# Side-chain preferences of a nanobody directed at an HMA domain

A histidine lying between two cysteines is the most distinctive residue of the site considered here, on an HMA (heavy-metal-associated) domain-containing protein from Prolixibacteraceae. The binder is a nanobody, with three variable loops, CDR1 to CDR3. All structures and effects described are computational predictions, and real binding may differ.

Target sequence: MKTSLLLSLFILIAVACNQKDTKTAPEKAVADIELVYHVEGMTCDHCEMSIQKGVNELEGIAEVQANHEDSTTRVVYNPSVTDPGKIMAAIEKRGYRVVK

Starting nanobody: QVQLQESGGGLVQAGGSLRLSCAASGSNSFIWAIGWYRQAPGKEREQVAGIFGSGIIEYADSVKGRFTISRDNDTVYLQMNSLKPEDTAVYYCAAESLDTAGGLEDIRYWGQGTQVTVSS

Here is the predicted structure of the unmutated complex.
């Protein structure tokens, strides 16, 4: 990355341009996201544990809490690593249905 | 606990068909996957097909298009068509269940296995 070579260009763009040609790494520090899924089919504590185990097998999961009393599964995840579709698939693989 | 009993193995000529059955008994409320593995002599046991959740199905690439897994209540079937000598193995039924007695680990239960031999 040639940061010194870009100083003059940097001035022209009024600084908003951070041309960090980056060594493949770093501009990816993204905050974790919280989602709450509505999940049908949970009738007991074993259902909650099964969902939580399935979701925790994904990379990028900071927290998961399934609650059969209100039919929710709350997930905190790193969006650089995983996504809501993969999380939904993990829940459904355990035998429960995610509704919109 | 979960008990699994396989049946339907045997000797068949290449190009032939067999249908394996796996009868499951015990508590099904804790089982979240059930399916088939196989092990040829001197090889590691490999997954062949599985049913996950209420209906998600997965196959090993080596059997796609030839094998079909299905479920009828407490019995899981593997229809094996276009059999090849390479399919010769002991076939095991397996079920995945959540361990309720410990650290919330998944436990895999195994049947005793049924031999499938495909002759050329």
């Amino acid at each position: 990355m040639k940061t010194s070579l870009l100083l003059s260009l940097f001035i022209l763009i009024a600084v908003a341009c951070n041309q960090k040609d980056t060594k493949t790494a770093p501009e990816k520090a993204v905050a974790d996201i919280e989602l709450v899924y509505h999940v049908e089919g949970m009738t007991c504590d074993h259902c909650e544990m099964s969902i939580q185990k399935g979701v925790n097998e994904l990379e990028g999961i900071a927290e998961v809490q399934a609650n059969h009393e209100d039919s929710t599964t709350r997930v905190v995840y790193n969006p650089s690593v995983t996504d809501p579709g993969k999380i939904m698939a993990a829940i459904e693989k355990r035998g429960y249905r995610v509704v919109k | 606990q979960v008990q699994l009993q396989e049946s339907g193995g045997g000797l068949v000529q290449a190009g032939g068909s067999l249908r394996l059955s796996c009868a499951a008994s015990g508590s099904n409320s804790f089982i979240w996957a059930i399916g088939w593995y196989r092990q040829a002599p001197g090889k590691e046991r490999e997954q062949v097909a599985g049913i996950f959740g209420s209906g998600i199905i997965e196959y090993a690439d080596s059997v796609k298009g030839r094998f079909t897994i299905s479920r009828d209540n407490d019995t899981v079937y593997l229809q094996m068509n276009s059999l090849k000598p390479e399919d010769t193995a002991v076939y095991y039924c397996a079920a995945e269940s959540l361990d309720t007695a410990g650290g919330l680990e998944d436990i895999r239960y195994w049947g005793q296995g049924t031999q499938v031999t495909v002759s050329s």

Residues are numbered sequentially along each chain, without an antibody numbering scheme. Initially, the nanobody's CDR1 meets target His46 and Arg94, CDR2 lies against target Glu92 and Lys93, and CDR3 covers the helix running from target His46 to Glu57. Each mutant is made from, and compared with, the best nanobody so far, called the working design.

## 1. S54T + L98G

In terms of predicted binding, S54T + L98G is a step backward from the working design. Binder Ser54 grazes target Gly95, while Leu98 rests against target Ser50 and Lys53; the mutant has no reliable pose. Glycine removes that packing surface and may loosen CDR3, although the threonine could also contribute.

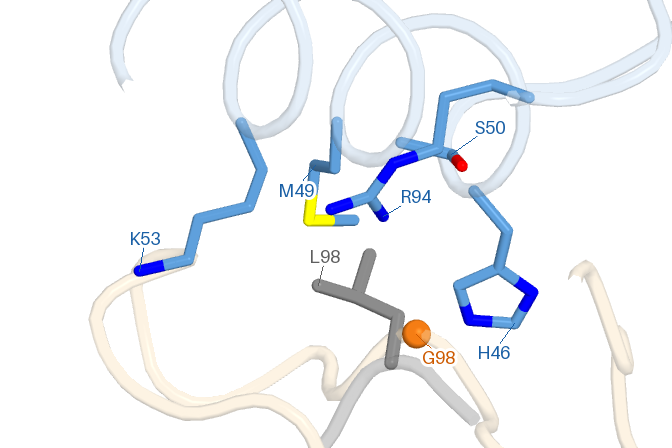
L98G laid onto the earlier pose near target His46, Met49, Ser50, Lys53 and Arg94, with the old side chain gray, the new one orange and target residues blue. Here and below, any dashes link polar atoms that lie close in one sampled model; the description keeps to bonds found in a majority of the models.

## 2. N28S + T100L

For N28S + T100L, computed binding holds. Position 28 in CDR1 makes no lasting contact as either residue. In CDR3, leucine lies against target His46 as threonine does, suggesting that this contact needs no hydroxyl. The working design is unchanged.

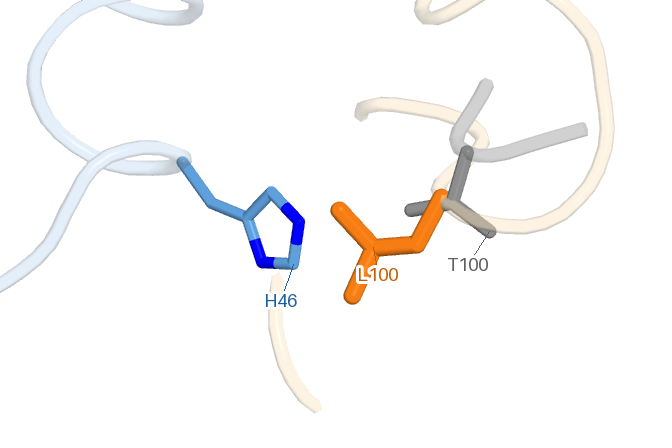
T100L beside target His46, with the old binder laid onto the new pose.

## 3. F52I + D106E

F52I + D106E can be regarded as a downgrade to modelled binding. Binder Phe52 leans on target Lys93. Binder Asp106 forms a salt bridge with target Arg94 and lies against Lys53, close to the like-charged Glu57. The mutant cannot be placed confidently, perhaps because it loses an aromatic face or because the longer acid fits poorly among these charges.

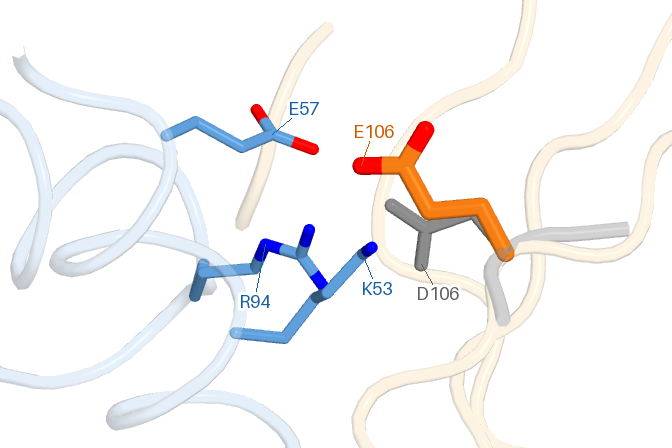
D106E laid onto the earlier pose near target Lys53, Glu57 and Arg94.

## 4. S29F + I107Y

With S29F + I107Y, predicted binding rises. Neither position, in CDR1 and CDR3 respectively, contacts the target steadily before or after. Elsewhere, binder Phe30 reaches target Cys47 and Ser54 hydrogen-bonds to the backbone of target Gly95, while binder Phe52 and Glu58 lose their contacts with target Lys93. One or both new rings may reseat the loops indirectly. This mutant becomes the working design.

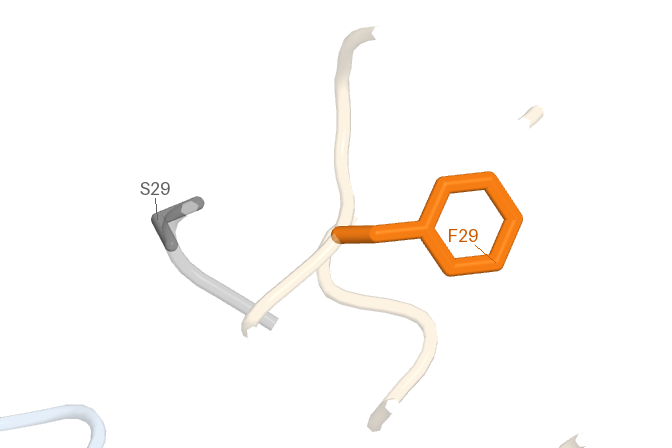
S29F with the old binder laid onto the new pose and no target residue close enough to draw.

## 5. F30V

As far as computed binding goes, F30V is a long step backward. Phe30 in CDR1 spreads across target His46, Cys47 and Ser50, whereas the valine mutant has no dependable pose. A short, branched side chain probably cannot span the helical surface that the ring covers.

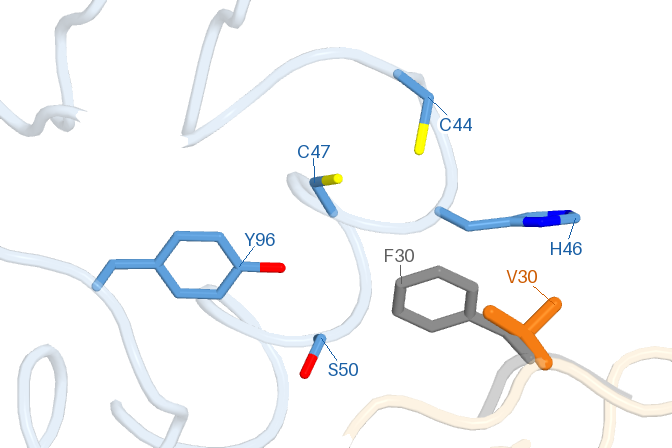
F30V laid onto the earlier pose near target Cys44, His46, Cys47, Ser50 and Tyr96.

## 6. W32Y

The consequence of W32Y is that predicted binding worsens sharply. Trp32 in CDR1 lies against target Arg94, and with tyrosine the complex is no longer modelled confidently. The broad indole is a good partner for arginine, and a smaller aromatic ring appears insufficient.

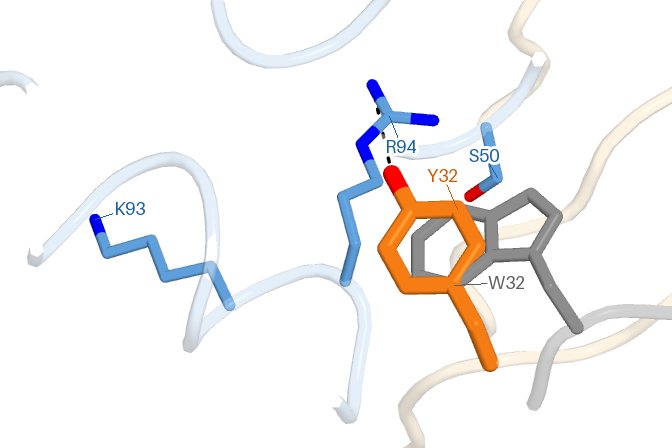
W32Y near target Ser50, Lys93 and Arg94.

## 7. F52Y + L104V

F52Y + L104V amounts to a severe downgrade in expected binding. Binder Phe52 now rests on target Arg94 and Gly95, while Leu104 in CDR3 only brushes target Met49 and Lys53. No trustworthy pose emerges. Either the added hydroxyl or valine's effect on loop shape could be responsible.

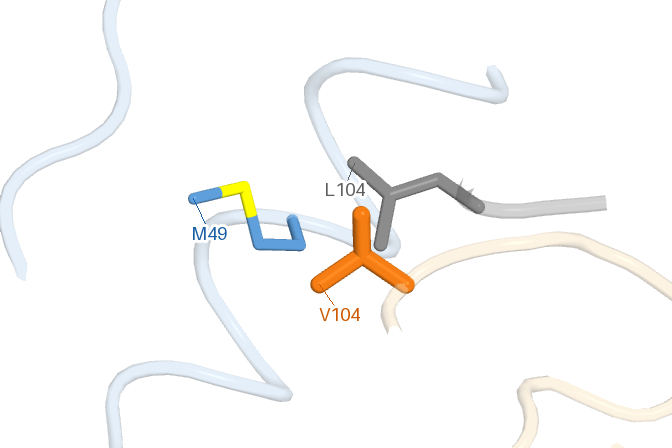
L104V near target Met49.

## 8. T100S + D106T

On introducing T100S + D106T, modelled binding drops steeply, and the pose becomes uncertain. Serine offers target His46 less surface than binder Thr100 does, and threonine lacks the charge with which Asp106 pairs with target Arg94. The lost salt bridge is a plausible cause, but is not tested separately.

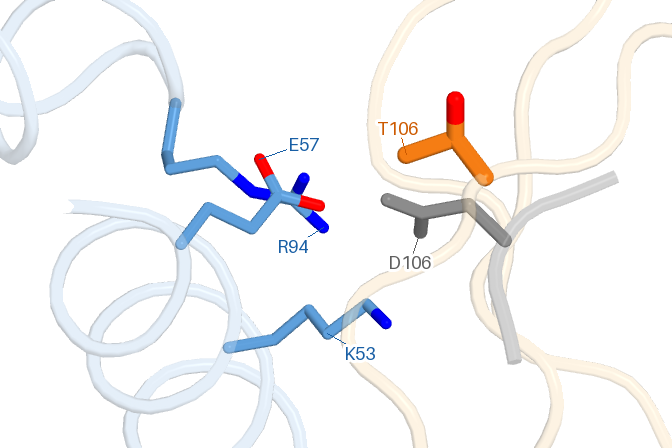
D106T laid onto the earlier pose near target Lys53, Glu57 and Arg94.

## 9. F30Y + F52W

In terms of predicted binding, F30Y + F52W falls far behind the working design. Both binder phenylalanines sit against the target, Phe30 at His46, Cys47 and Ser50, and Phe52 at Arg94 and Gly95. With both enlarged, no convincing pose remains, suggesting little spare room at one or both sites.

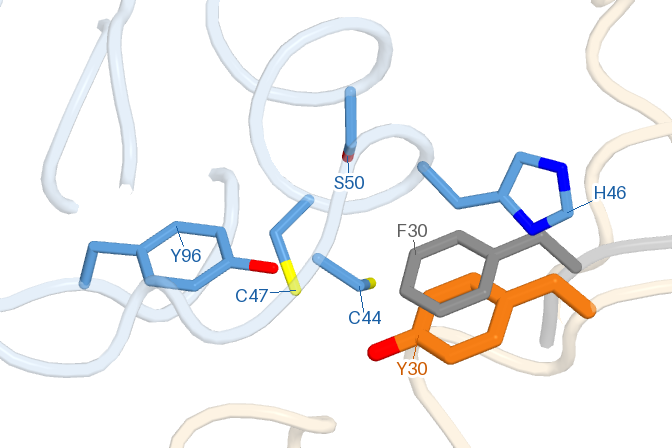
F30Y laid onto the earlier pose near target Cys44, His46, Cys47, Ser50 and Tyr96.

## 10. G53H

For G53H, computed binding improves greatly. Gly53 in CDR2 has no steady contact, whereas histidine lightly touches target Thr43, Cys44, Cys47 and Tyr96, and binder Phe30 extends its packing to target Cys44. The imidazole may fill a gap beside the cysteines and help seat Phe30, though such light contacts only partly explain the gain. G53H joins the working design.

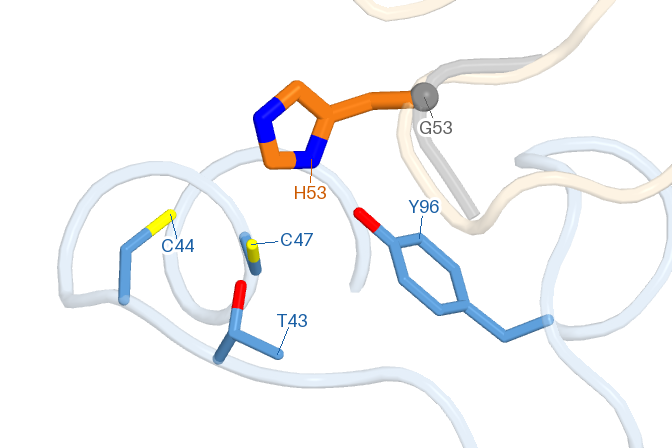
G53H near target Thr43, Cys44, Cys47 and Tyr96.

## 11. F52Y + E105Q

F52Y + E105Q can be considered neutral for predicted binding. Binder Tyr52 keeps phenylalanine's contacts with target Arg94 and Gly95. In CDR3, the salt bridge from Glu105 to target Lys53 gives way to a glancing touch, so it seems dispensable here. Tyrosine's tolerance hints that L104V harms mutant 7, although that mutant also lacks His53. Neither mutation is kept.

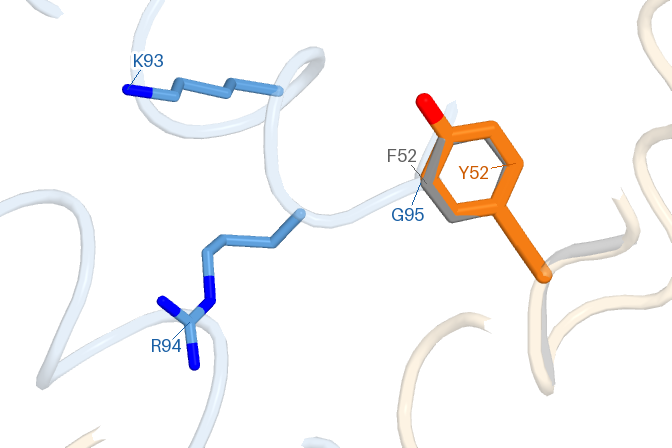
F52Y near target Lys93, Arg94 and Gly95.

## 12. F30Y + L104N

With F30Y + L104N, modelled binding drops. Binder Tyr30 retains target His46 and hydrogen-bonds to target Tyr96, but gives up the packing against Cys44, Cys47 and Ser50. Binder Asn104 skims target Met49 and Lys53 just as leucine does. The contacts therefore point toward position 30, where a hydrogen bond may not repay the lost packing.

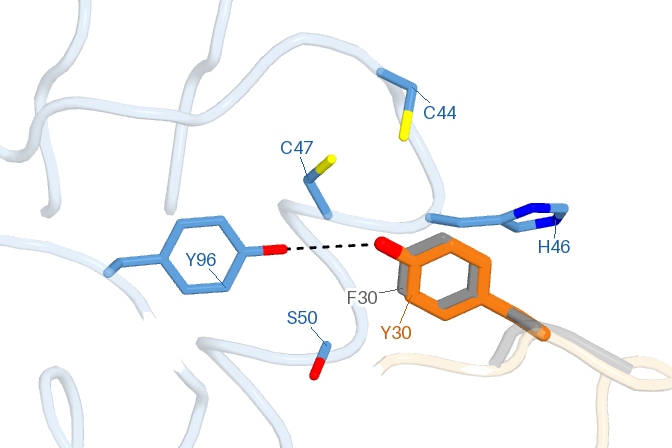
F30Y near target Cys44, His46, Cys47, Ser50 and Tyr96.

## 13. F52M + D106S

For expected binding, F52M + D106S is a major setback, leaving no reliable pose. Flexible methionine replaces the binder ring resting on target Arg94 and Gly95, and serine removes the acid paired with that same arginine. Weakening both contacts may be too much, but their shares cannot be separated.

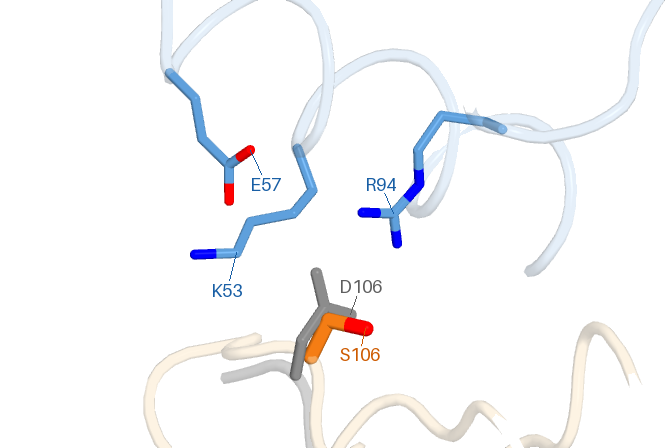
D106S laid onto the earlier pose near target Lys53, Glu57 and Arg94.

## 14. E58K + T100L

The result of E58K + T100L is that predicted binding improves. Position 58 in CDR2 has no stable contact with either charge, and binder Leu100 meets target His46 as threonine does, so the contacts leave the gain unexplained. The neutral mutant 2 also carries T100L, which hints at a role for the charge reversal, but the backgrounds differ. Both mutations enter the working design.

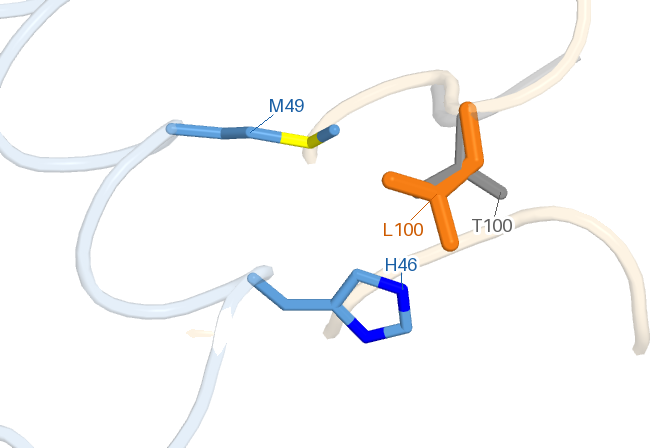
T100L near target His46 and Met49.

## 15. F52W

F52W is best read as a downgrade to computed binding. Binder Trp52 preserves the packing against target Arg94 and Gly95 and adds a hydrogen bond to the backbone of target Lys93, while binder Ile56 gains contact with Gly95. These additions do not explain the decline; the bulkier ring may strain the fit.

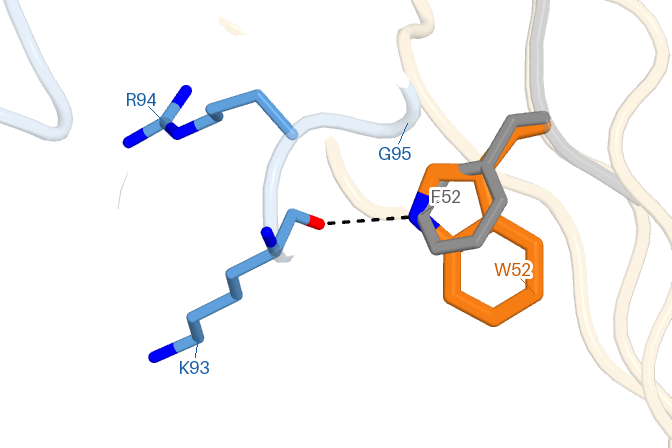
F52W near target Lys93, Arg94 and Gly95.

## 16. I34M

After I34M, modelled binding holds steady. Neither isoleucine nor methionine at this CDR1 position engages the target consistently, so the hydrophobic exchange probably leaves the interface alone. It is not retained.

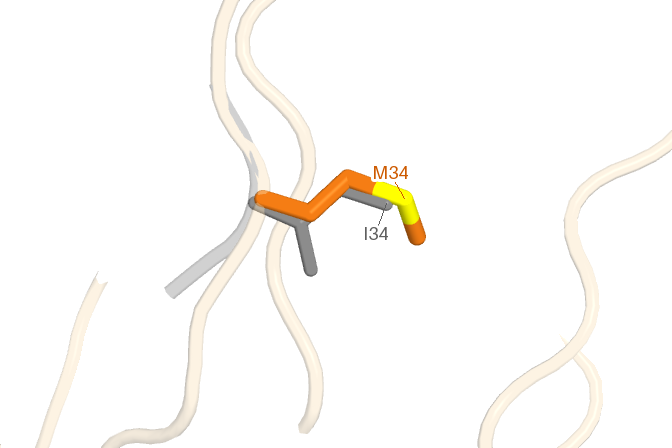
I34M, with no target residue close enough to draw.

## 17. F30Y

In terms of predicted binding, F30Y alone is a step backward. Binder Tyr30 keeps target His46 and Ser50 but loses Cys44 and Cys47, as it does in mutant 12. The hydroxyl seems to keep the ring from settling against the largely nonpolar cysteine side chains.

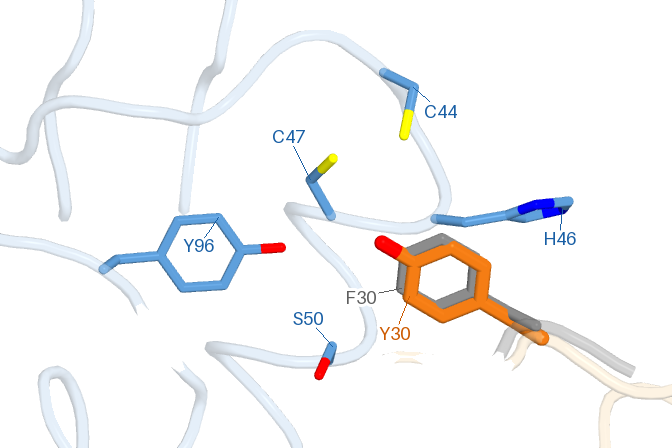
F30Y near target Cys44, His46, Cys47, Ser50 and Tyr96.

## 18. A33L + R108D

For A33L + R108D, computed binding is essentially unchanged. Binder positions 33 in CDR1 and 108 in CDR3 lack steady target contacts before and after, which may be why added bulk and a reversed charge are tolerated. The working design stands.

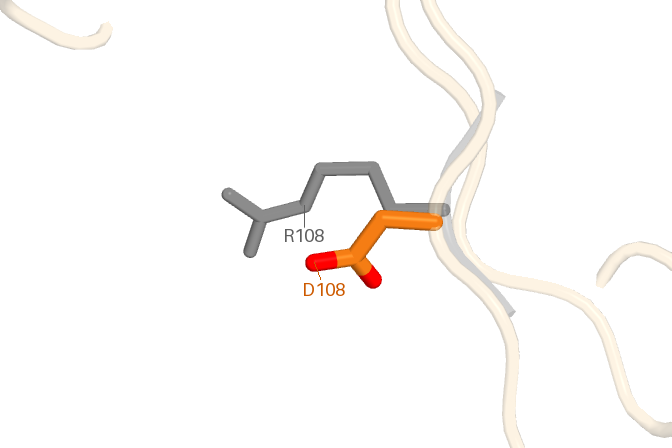
R108D, with no target residue close enough to draw.

## 19. A33L + I34M

A33L + I34M can be viewed as neutral for expected binding. Neither CDR1 position makes persistent contact in its old or new form, consistent with mutants 16 and 18. The pair is not carried forward.

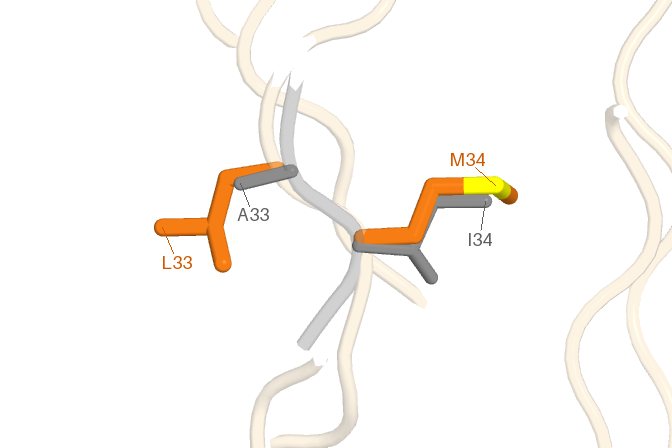
A33L + I34M, with no target residue close enough to draw.

## The final design and the target's preferences

The best design overall is mutant 14, which carries S29F + G53H + E58K + T100L + I107Y. Its interface is modelled confidently, and its predicted binding is far better than that of the starting nanobody.

Final nanobody: QVQLQESGGGLVQAGGSLRLSCAASGSNFFIWAIGWYRQAPGKEREQVAGIFHSGIIKYADSVKGRFTISRDNDTVYLQMNSLKPEDTAVYYCAAESLDLAGGLEDYRYWGQGTQVTVSS

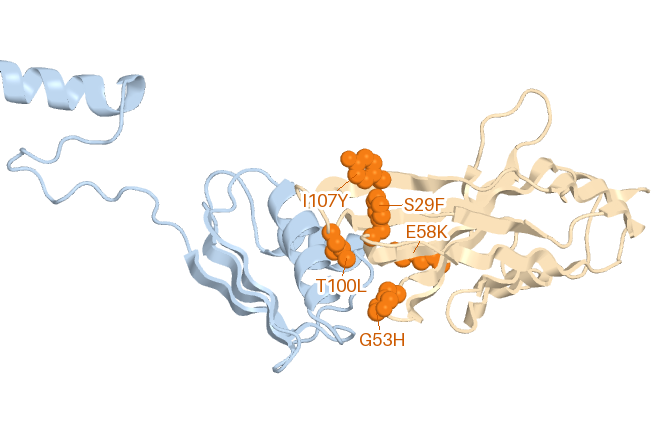
The final complex, with the target pale blue, the binder pale orange and side chains that differ from the start as orange spheres.

The predictions favor an interface carried by aromatic residues of particular sizes. Binder position 30 prefers phenylalanine across target Cys44, His46, Cys47 and Ser50, and position 32 prefers tryptophan against target Arg94. Position 52 suits phenylalanine, or possibly tyrosine, over target Arg94 and Gly95. Histidine at binder position 53, beside the cysteines, gives the clearest single gain.

Around this core, the favored design keeps binder Ser54 bonded to the target Gly95 backbone, Ile56 against target Tyr96, and Leu98 and Leu100 along the target helix. Binder Asp106, paired with target Arg94, is worth preserving, although it is only ever replaced alongside another mutation; the Glu105 salt bridge appears less important. Binder Phe29, Lys58 and Tyr107 arrive in improved mutants without steady contacts of their own, and their individual roles are unresolved.

The predictions argue against valine or tyrosine at binder position 30, tyrosine at 32 and tryptophan at 52. Above all, they favor close-fitting packing around the target's cysteines and Arg94, and an added hydrogen bond does not by itself make a better design.